Client: How does a binder grip a helical surface where hydrophobic side chains lie among charged ones, mostly glutamates, that are costly to pull out of water? My target is an archaeal ferritin-like diiron domain-containing protein.

Its sequence: MTNNNIIEKMNLALGWELRAINMYAHYSANVKGIHRLQLSPMFNTEMTESIEHADIVRKGIVQLGGIPVTERNVHQIIHTTNYKDMLNYSLETEAKAAEVYGELLEIIERSDEQDLYDSIEQIYLAELRSIEEIRLLVDD

My starting minibinder: NAFDPGMTLDEVFALREELRDKANRAVRRIKKLAKRAGDGDDADAVERSMREIRSEVRRRVRELLRAFRRSQ

Folding the sequences together gives this model.
Amino acid sequence: MTNNNIIEKMNLALGWELRAINMYAHYSANVKGIHRLQLSPMFNTEMTESIEHADIVRKGIVQLGGIPVTERNVHQIIHTTNYKDMLNYSLETEAKAAEVYGELLEIIERSDEQDLYDSIEQIYLAELRSIEEIRLLVDD
Amino acid sequence: NAFDPGMTLDEVFALREELRDKANRAVRRIKKLAKRAGDGDDADAVERSMREIRSEVRRRVRELLRAFRRSQ
Repeated sequence: MTNNNIIEKMNLALGWELRAINMYAHYSANVKGIHRLQLSPMFNTEMTESIEHADIVRKGIVQLGGIPVTERNVHQIIHTTNYKDMLNYSLETEAKAAEVYGELLEIIERSDEQDLYDSIEQIYLAELRSIEEIRLLVDD
Repeated sequence: NAFDPGMTLDEVFALREELRDKANRAVRRIKKLAKRAGDGDDADAVERSMREIRSEVRRRVRELLRAFRRSQ
């Protein structure tokens, strides 16, 4: 029963990571203008990080005896070519992911899953760094 | 090893790594001393001590990250 709560939260996190992969791939391809030179590679980097995070979370779910979700969550990815909109939507996505990982750490802390805790903590720290970097890009 | 509300995220990460490195060095020293002793009963006490060190560092890091989030 305790593992079911962890698995449920991990699947929520996985759903956000799968959505982030699609969103970042989309924005990388669609960003226009002078900012494309810097932002397209940045969005590709965020996509790659989300792939890595999804893999860690997926494997963790299997190790706990759960079934990882195979589809991203239902939150709509908003199409745009406006780079400021892309950055704000990216910031919102990273903030939601960080909230889920923060809550997950509190749940895992009450268990004996030390290796899982360490893995999720590393992801959480990466989310905090992404939020800070994107926030600096949004700020005029 | 105290959180400062003026810390940047980079400074928080550096403090976290410092705490982890210090803990890892302490654990390695304890393992080396226990290996010289060679006693199974001493080995159990050493394992408990290593778990306690790890647990204390995780508690400190968690409080550090919680304090950082509150300062946002």

Consultant: Every structure and binding outcome here is predicted from modelled complexes, not measured. Mutations are in the 72-residue binder; the target residues we discuss all have higher numbers.

Client: What does Arg62→Glu do in helix 2?

Consultant: It ranks worse than the start, which remains the running best. Neither design is placed reliably on the target, so contacts cannot explain why.

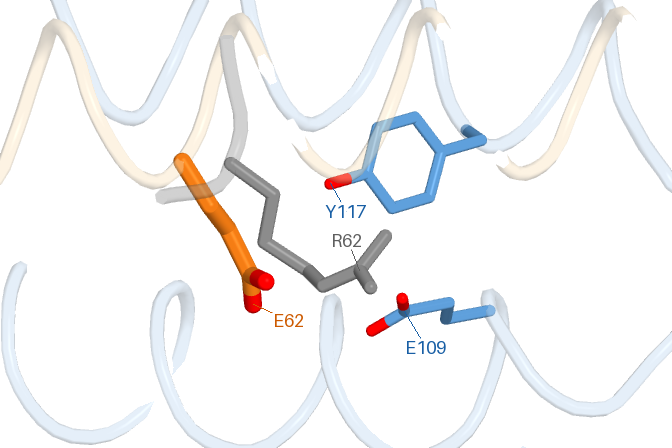
Arg62→Glu with target Glu109 and Tyr117; close-ups show old side chains gray, new ones orange and target residues blue. In every panel, a dashed line is a polar contact in that particular model; the text counts only contacts that most of the models share.

Client: And Arg69→Trp, further along that helix?

Consultant: Predicted affinity is higher, making this the running best. A credible pose emerges, with Trp69 against target Leu128, Ile131 and Arg135. Its broad ring plausibly supplies a hydrophobic anchor.

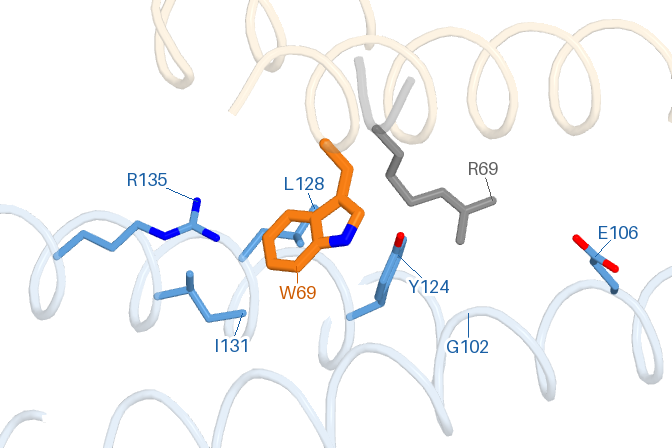
Arg69→Trp with target Leu128, Ile131 and Arg135.

Client: What about adding Arg62→Leu?

Consultant: The modelled interaction gets far stronger, and Leu62 is kept. Arginine's salt bridge to target Glu109 and hydrogen bond to Tyr117 give way to packing against Leu105 and Glu106. Binder Arg66 also gains contact with Gly102, and Trp69 with Ala95, suggesting that compact leucine seats the helix better.

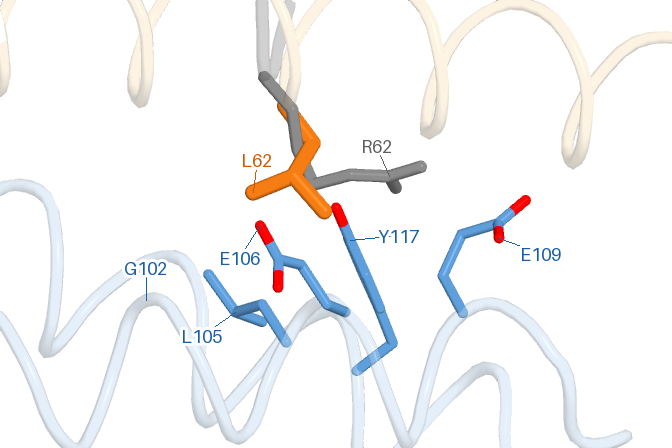
Arg62→Leu with target Leu105, Glu106, Glu109 and Tyr117.

Client: How does Leu65→Phe fare, between those positions?

Consultant: It scores far below the running best. Leucine rests on target Tyr124 and Leu125, whereas phenylalanine meets Leu125 and Leu128. Binder Leu9, Arg58 and Arg66 lose packing contacts, so the ring may disturb the surrounding fit.

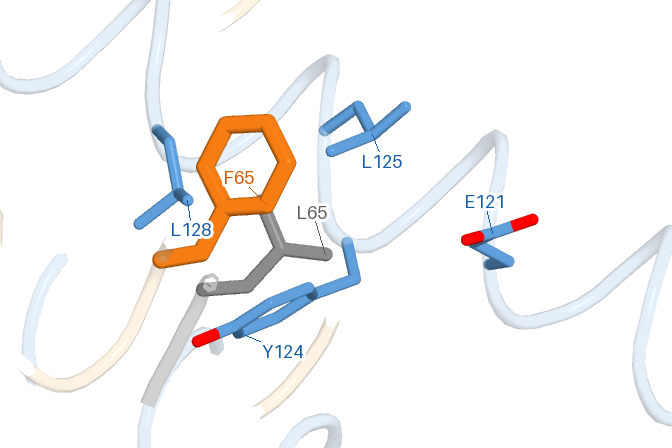
Leu65→Phe with target Tyr124, Leu125 and Leu128.

Client: And Leu65→Met?

Consultant: Predicted affinity is lower, so Leu65 stays. Methionine still touches target Tyr124 and Leu125, but binder Trp69 loses Ala98. Leucine's branched shape may matter as well as its hydrophobicity.

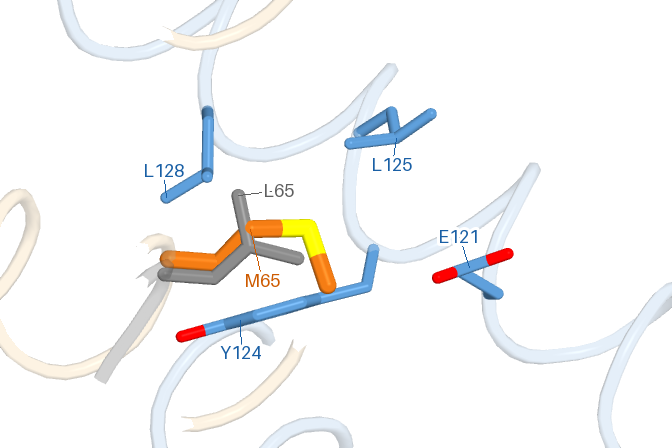
Leu65→Met with target Tyr124 and Leu125.

Client: In helix 1, what about Asp10→Thr + Phe13→Leu + Arg16→Phe?

Consultant: This mutant ranks far worse and has no dependable pose. It removes the charges pairing Asp10 with target Arg129 and Arg16 with Glu121, plus the ring covering Leu125 and Arg129. No single mutation can be blamed.

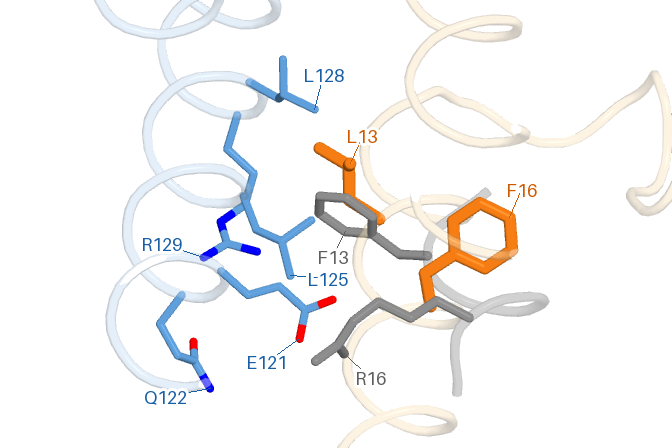
Phe13→Leu + Arg16→Phe with target Glu121, Leu125 and Arg129.

Client: What comes of Arg20→Tyr + Asp41→Ala + Phe68→Tyr?

Consultant: It scores above the running best, and all three carry forward. In helix 1, Arg20 only grazes target Glu121, while tyrosine both packs against it and hydrogen-bonds to it. Loop position 41 makes no lasting contact either way, and Tyr68 in helix 2 newly brushes Glu132. Tyr20 is a plausible contributor, but its effect is not isolated.

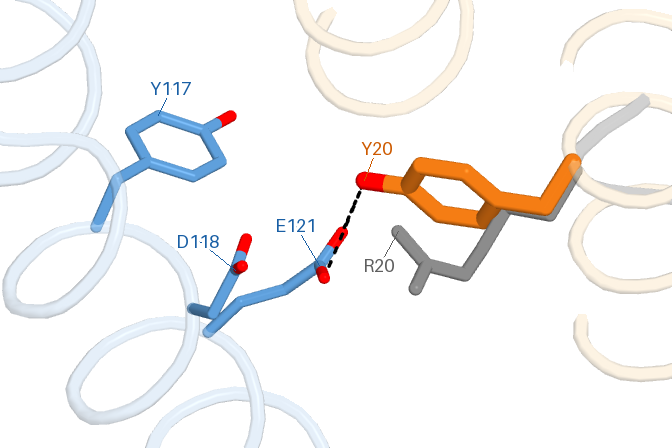
Arg20→Tyr with target Tyr117, Asp118 and Glu121.

Client: And Arg66→Ser in helix 2?

Consultant: The ranking hardly moves, so Arg66 stays. Serine just skims target Tyr124, giving up salt bridges to Glu99 and Glu106, and binder Trp69 loses its hydrogen bond to Glu99. Perhaps these polar contacts barely repay the cost of displacing water.

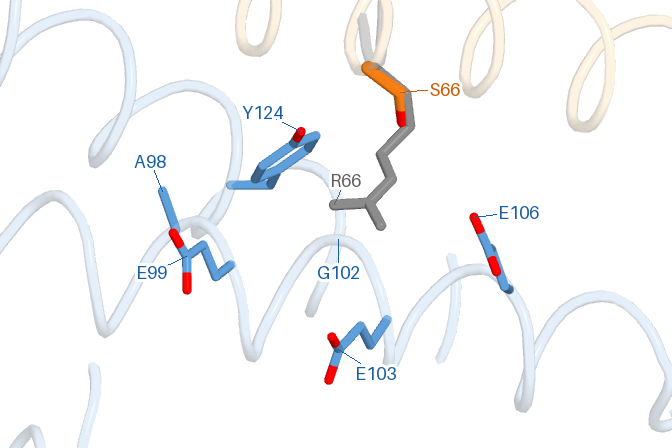
Arg66→Ser with target Glu99, Glu106 and Tyr124.

Client: What about Phe13→Leu + Arg58→Leu + Arg66→Lys?

Consultant: The modelled interaction gets weaker. Leu13 keeps target Leu125 but loses Arg129. In helix 2, Leu58 lies against Glu109 and Tyr117, lacking arginine's salt bridge to Asp118. Lys66 pairs with Glu106 but not Glu99. Any of these losses could contribute.

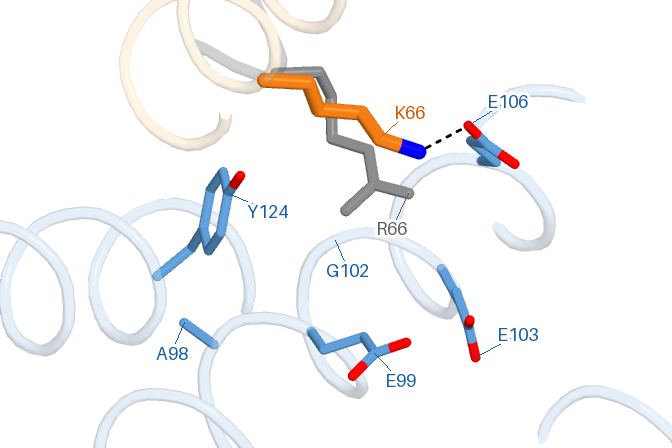
Arg66→Lys with target Glu99 and Glu106.

Client: And Arg16→Val + Tyr20→His + Arg66→Leu?

Consultant: Predicted affinity is far lower, with no trustworthy pose. Both binder partners of target Glu121 are replaced, along with Arg66. Since serine is tolerated at 66, the helix 1 mutations are suspects, though leucine could behave differently.

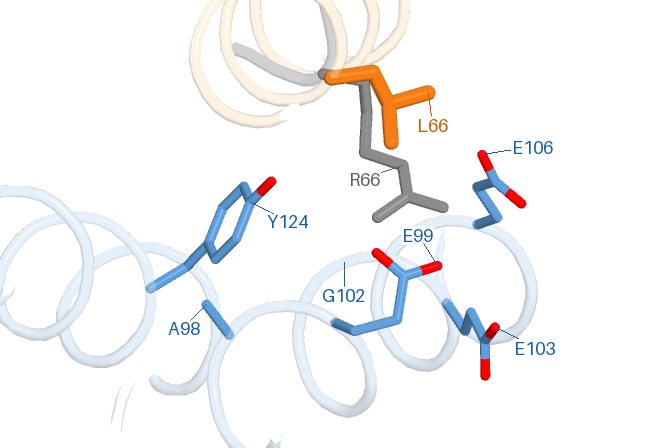
Arg66→Leu, overlaid on the earlier pose, with target Glu99, Gly102 and Glu106.

Client: What does Arg51→Leu do, earlier in helix 2?

Consultant: It scores about level and is not kept. Either side chain only grazes target Gln114, suggesting a peripheral position, although binder Arg66 loses its bridge to Glu99.

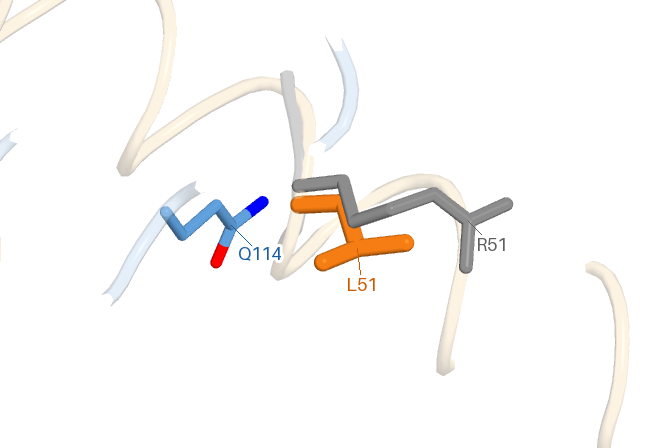
Arg51→Leu with target Gln114.

Client: How about Arg16→Glu + Tyr20→Phe + Arg51→Lys?

Consultant: This mutant scores far below the running best. The pose changes: Glu16 meets target Leu128, Phe20 meets Leu125, and Lys51 pairs with Asp118. Reversing a charge and removing a hydroxyl beside target Glu121 could explain the shift, but the effects cannot be separated.

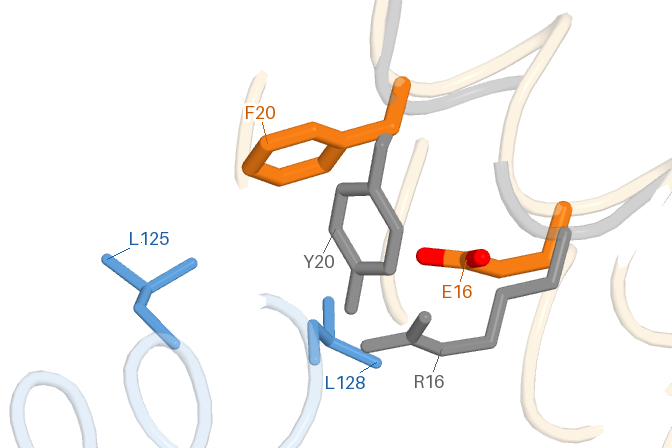
Arg16→Glu + Tyr20→Phe, with the old binder overlaid on the new pose, beside target Leu125 and Leu128.

Client: And Arg59→Ser in helix 2?

Consultant: Predicted affinity is about the same, and Arg59 stays. A hydrogen bond to target Glu109 replaces the salt bridge and packing, perhaps compensating. Binder Arg66 and Trp69 lose their polar links to Glu99 at no evident cost.

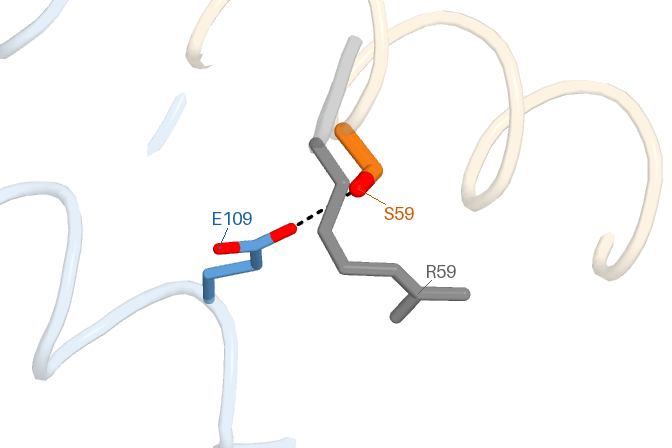
Arg59→Ser with target Glu109.

Client: What about Ser55→Ala, one turn away?

Consultant: The modelled interaction is essentially unchanged, so Ser55 remains. Alanine brushes target Glu109 without serine's hydrogen bond, which therefore seems dispensable.

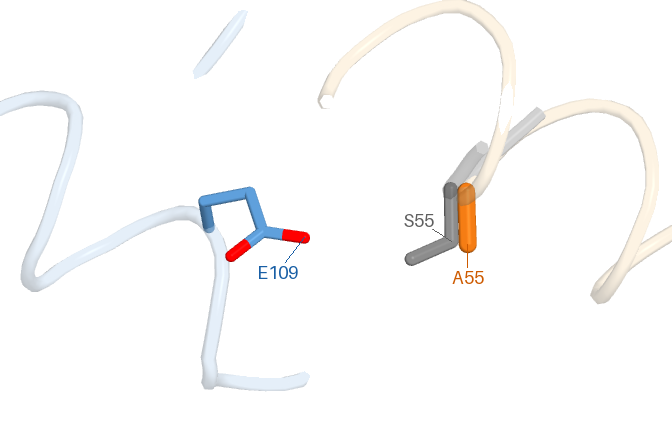
Ser55→Ala with target Glu109.

Client: How does Phe13→Tyr fare?

Consultant: It ranks alongside the running best without replacing it. The ring still covers target Leu125 and adds a hydrogen bond to its backbone, possibly offsetting lost packing against Arg129.

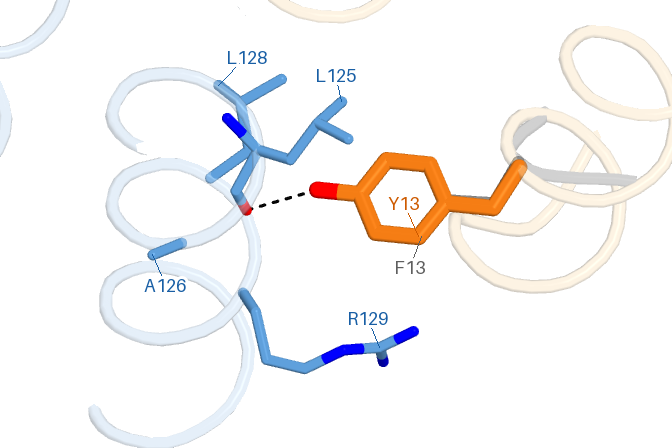
Phe13→Tyr with target Leu125 and Arg129.

Client: And Leu62→Tyr?

Consultant: That ranks worse. Tyrosine retains target Leu105 and Glu106 and hydrogen-bonds to the Gly102 backbone. However, binder Arg58 loses its backbone hydrogen bond to Tyr117, and Arg66 its bridge to Glu106. The larger ring may unsettle the helix's seating.

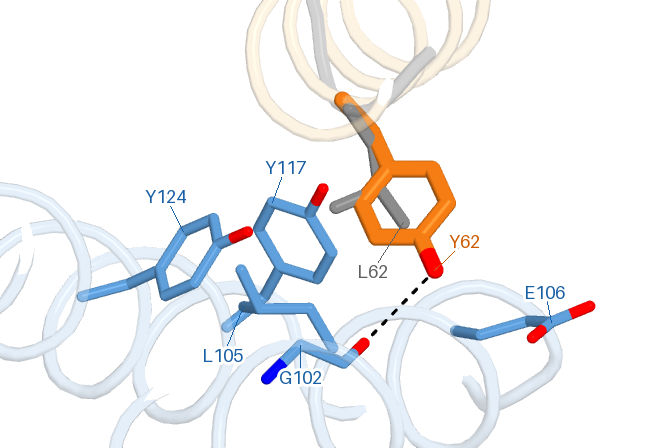
Leu62→Tyr with target Gly102, Leu105 and Glu106.

Client: What does Asp10→Tyr do?

Consultant: Predicted affinity holds roughly steady, and Asp10 stays. Tyrosine makes no persistent contact, so aspartate's salt bridge to target Arg129 apparently adds little.

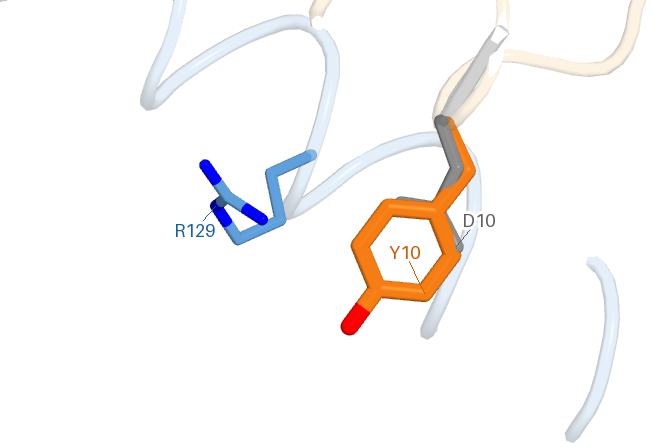
Asp10→Tyr with target Arg129.

Client: Which design is best overall?

Consultant: The one carrying Arg20→Tyr + Asp41→Ala + Arg62→Leu + Phe68→Tyr + Arg69→Trp. It ranks far better than the start and has a confidently predicted interface.

Its sequence: NAFDPGMTLDEVFALREELYDKANRAVRRIKKLAKRAGDGADADAVERSMREIRSEVRRRVLELLRAYWRSQ

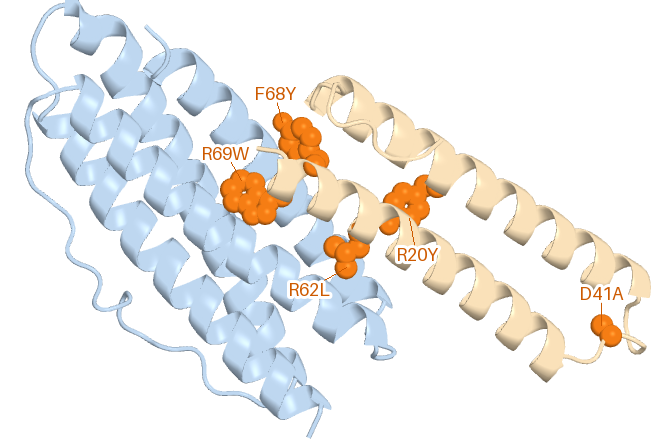
The final complex, with target pale blue, binder pale orange and mutated side chains as orange spheres.

Client: So what does this target want from a binder?

Consultant: The predictions favor a well-fitted hydrophobic stripe on binder helix 2: leucine at 62 against target Leu105, leucine at 65 against Tyr124 and Leu125, and tryptophan at 69 spanning Ala95, Ala98, Leu128 and Ile131.

They also favor an aromatic ring at 13 over target Leu125, Arg16 and Tyr20 as polar partners for Glu121, and Arg58 opposite Asp118, though that evidence rests on combined mutations. Binder positions 10, 51, 55, 59 and 66 each tolerate a substitution, so a visible salt bridge or hydrogen bond need not matter much.

They argue against glutamate, arginine or tyrosine at 62, phenylalanine or methionine at 65, and replacing both partners of target Glu121 together.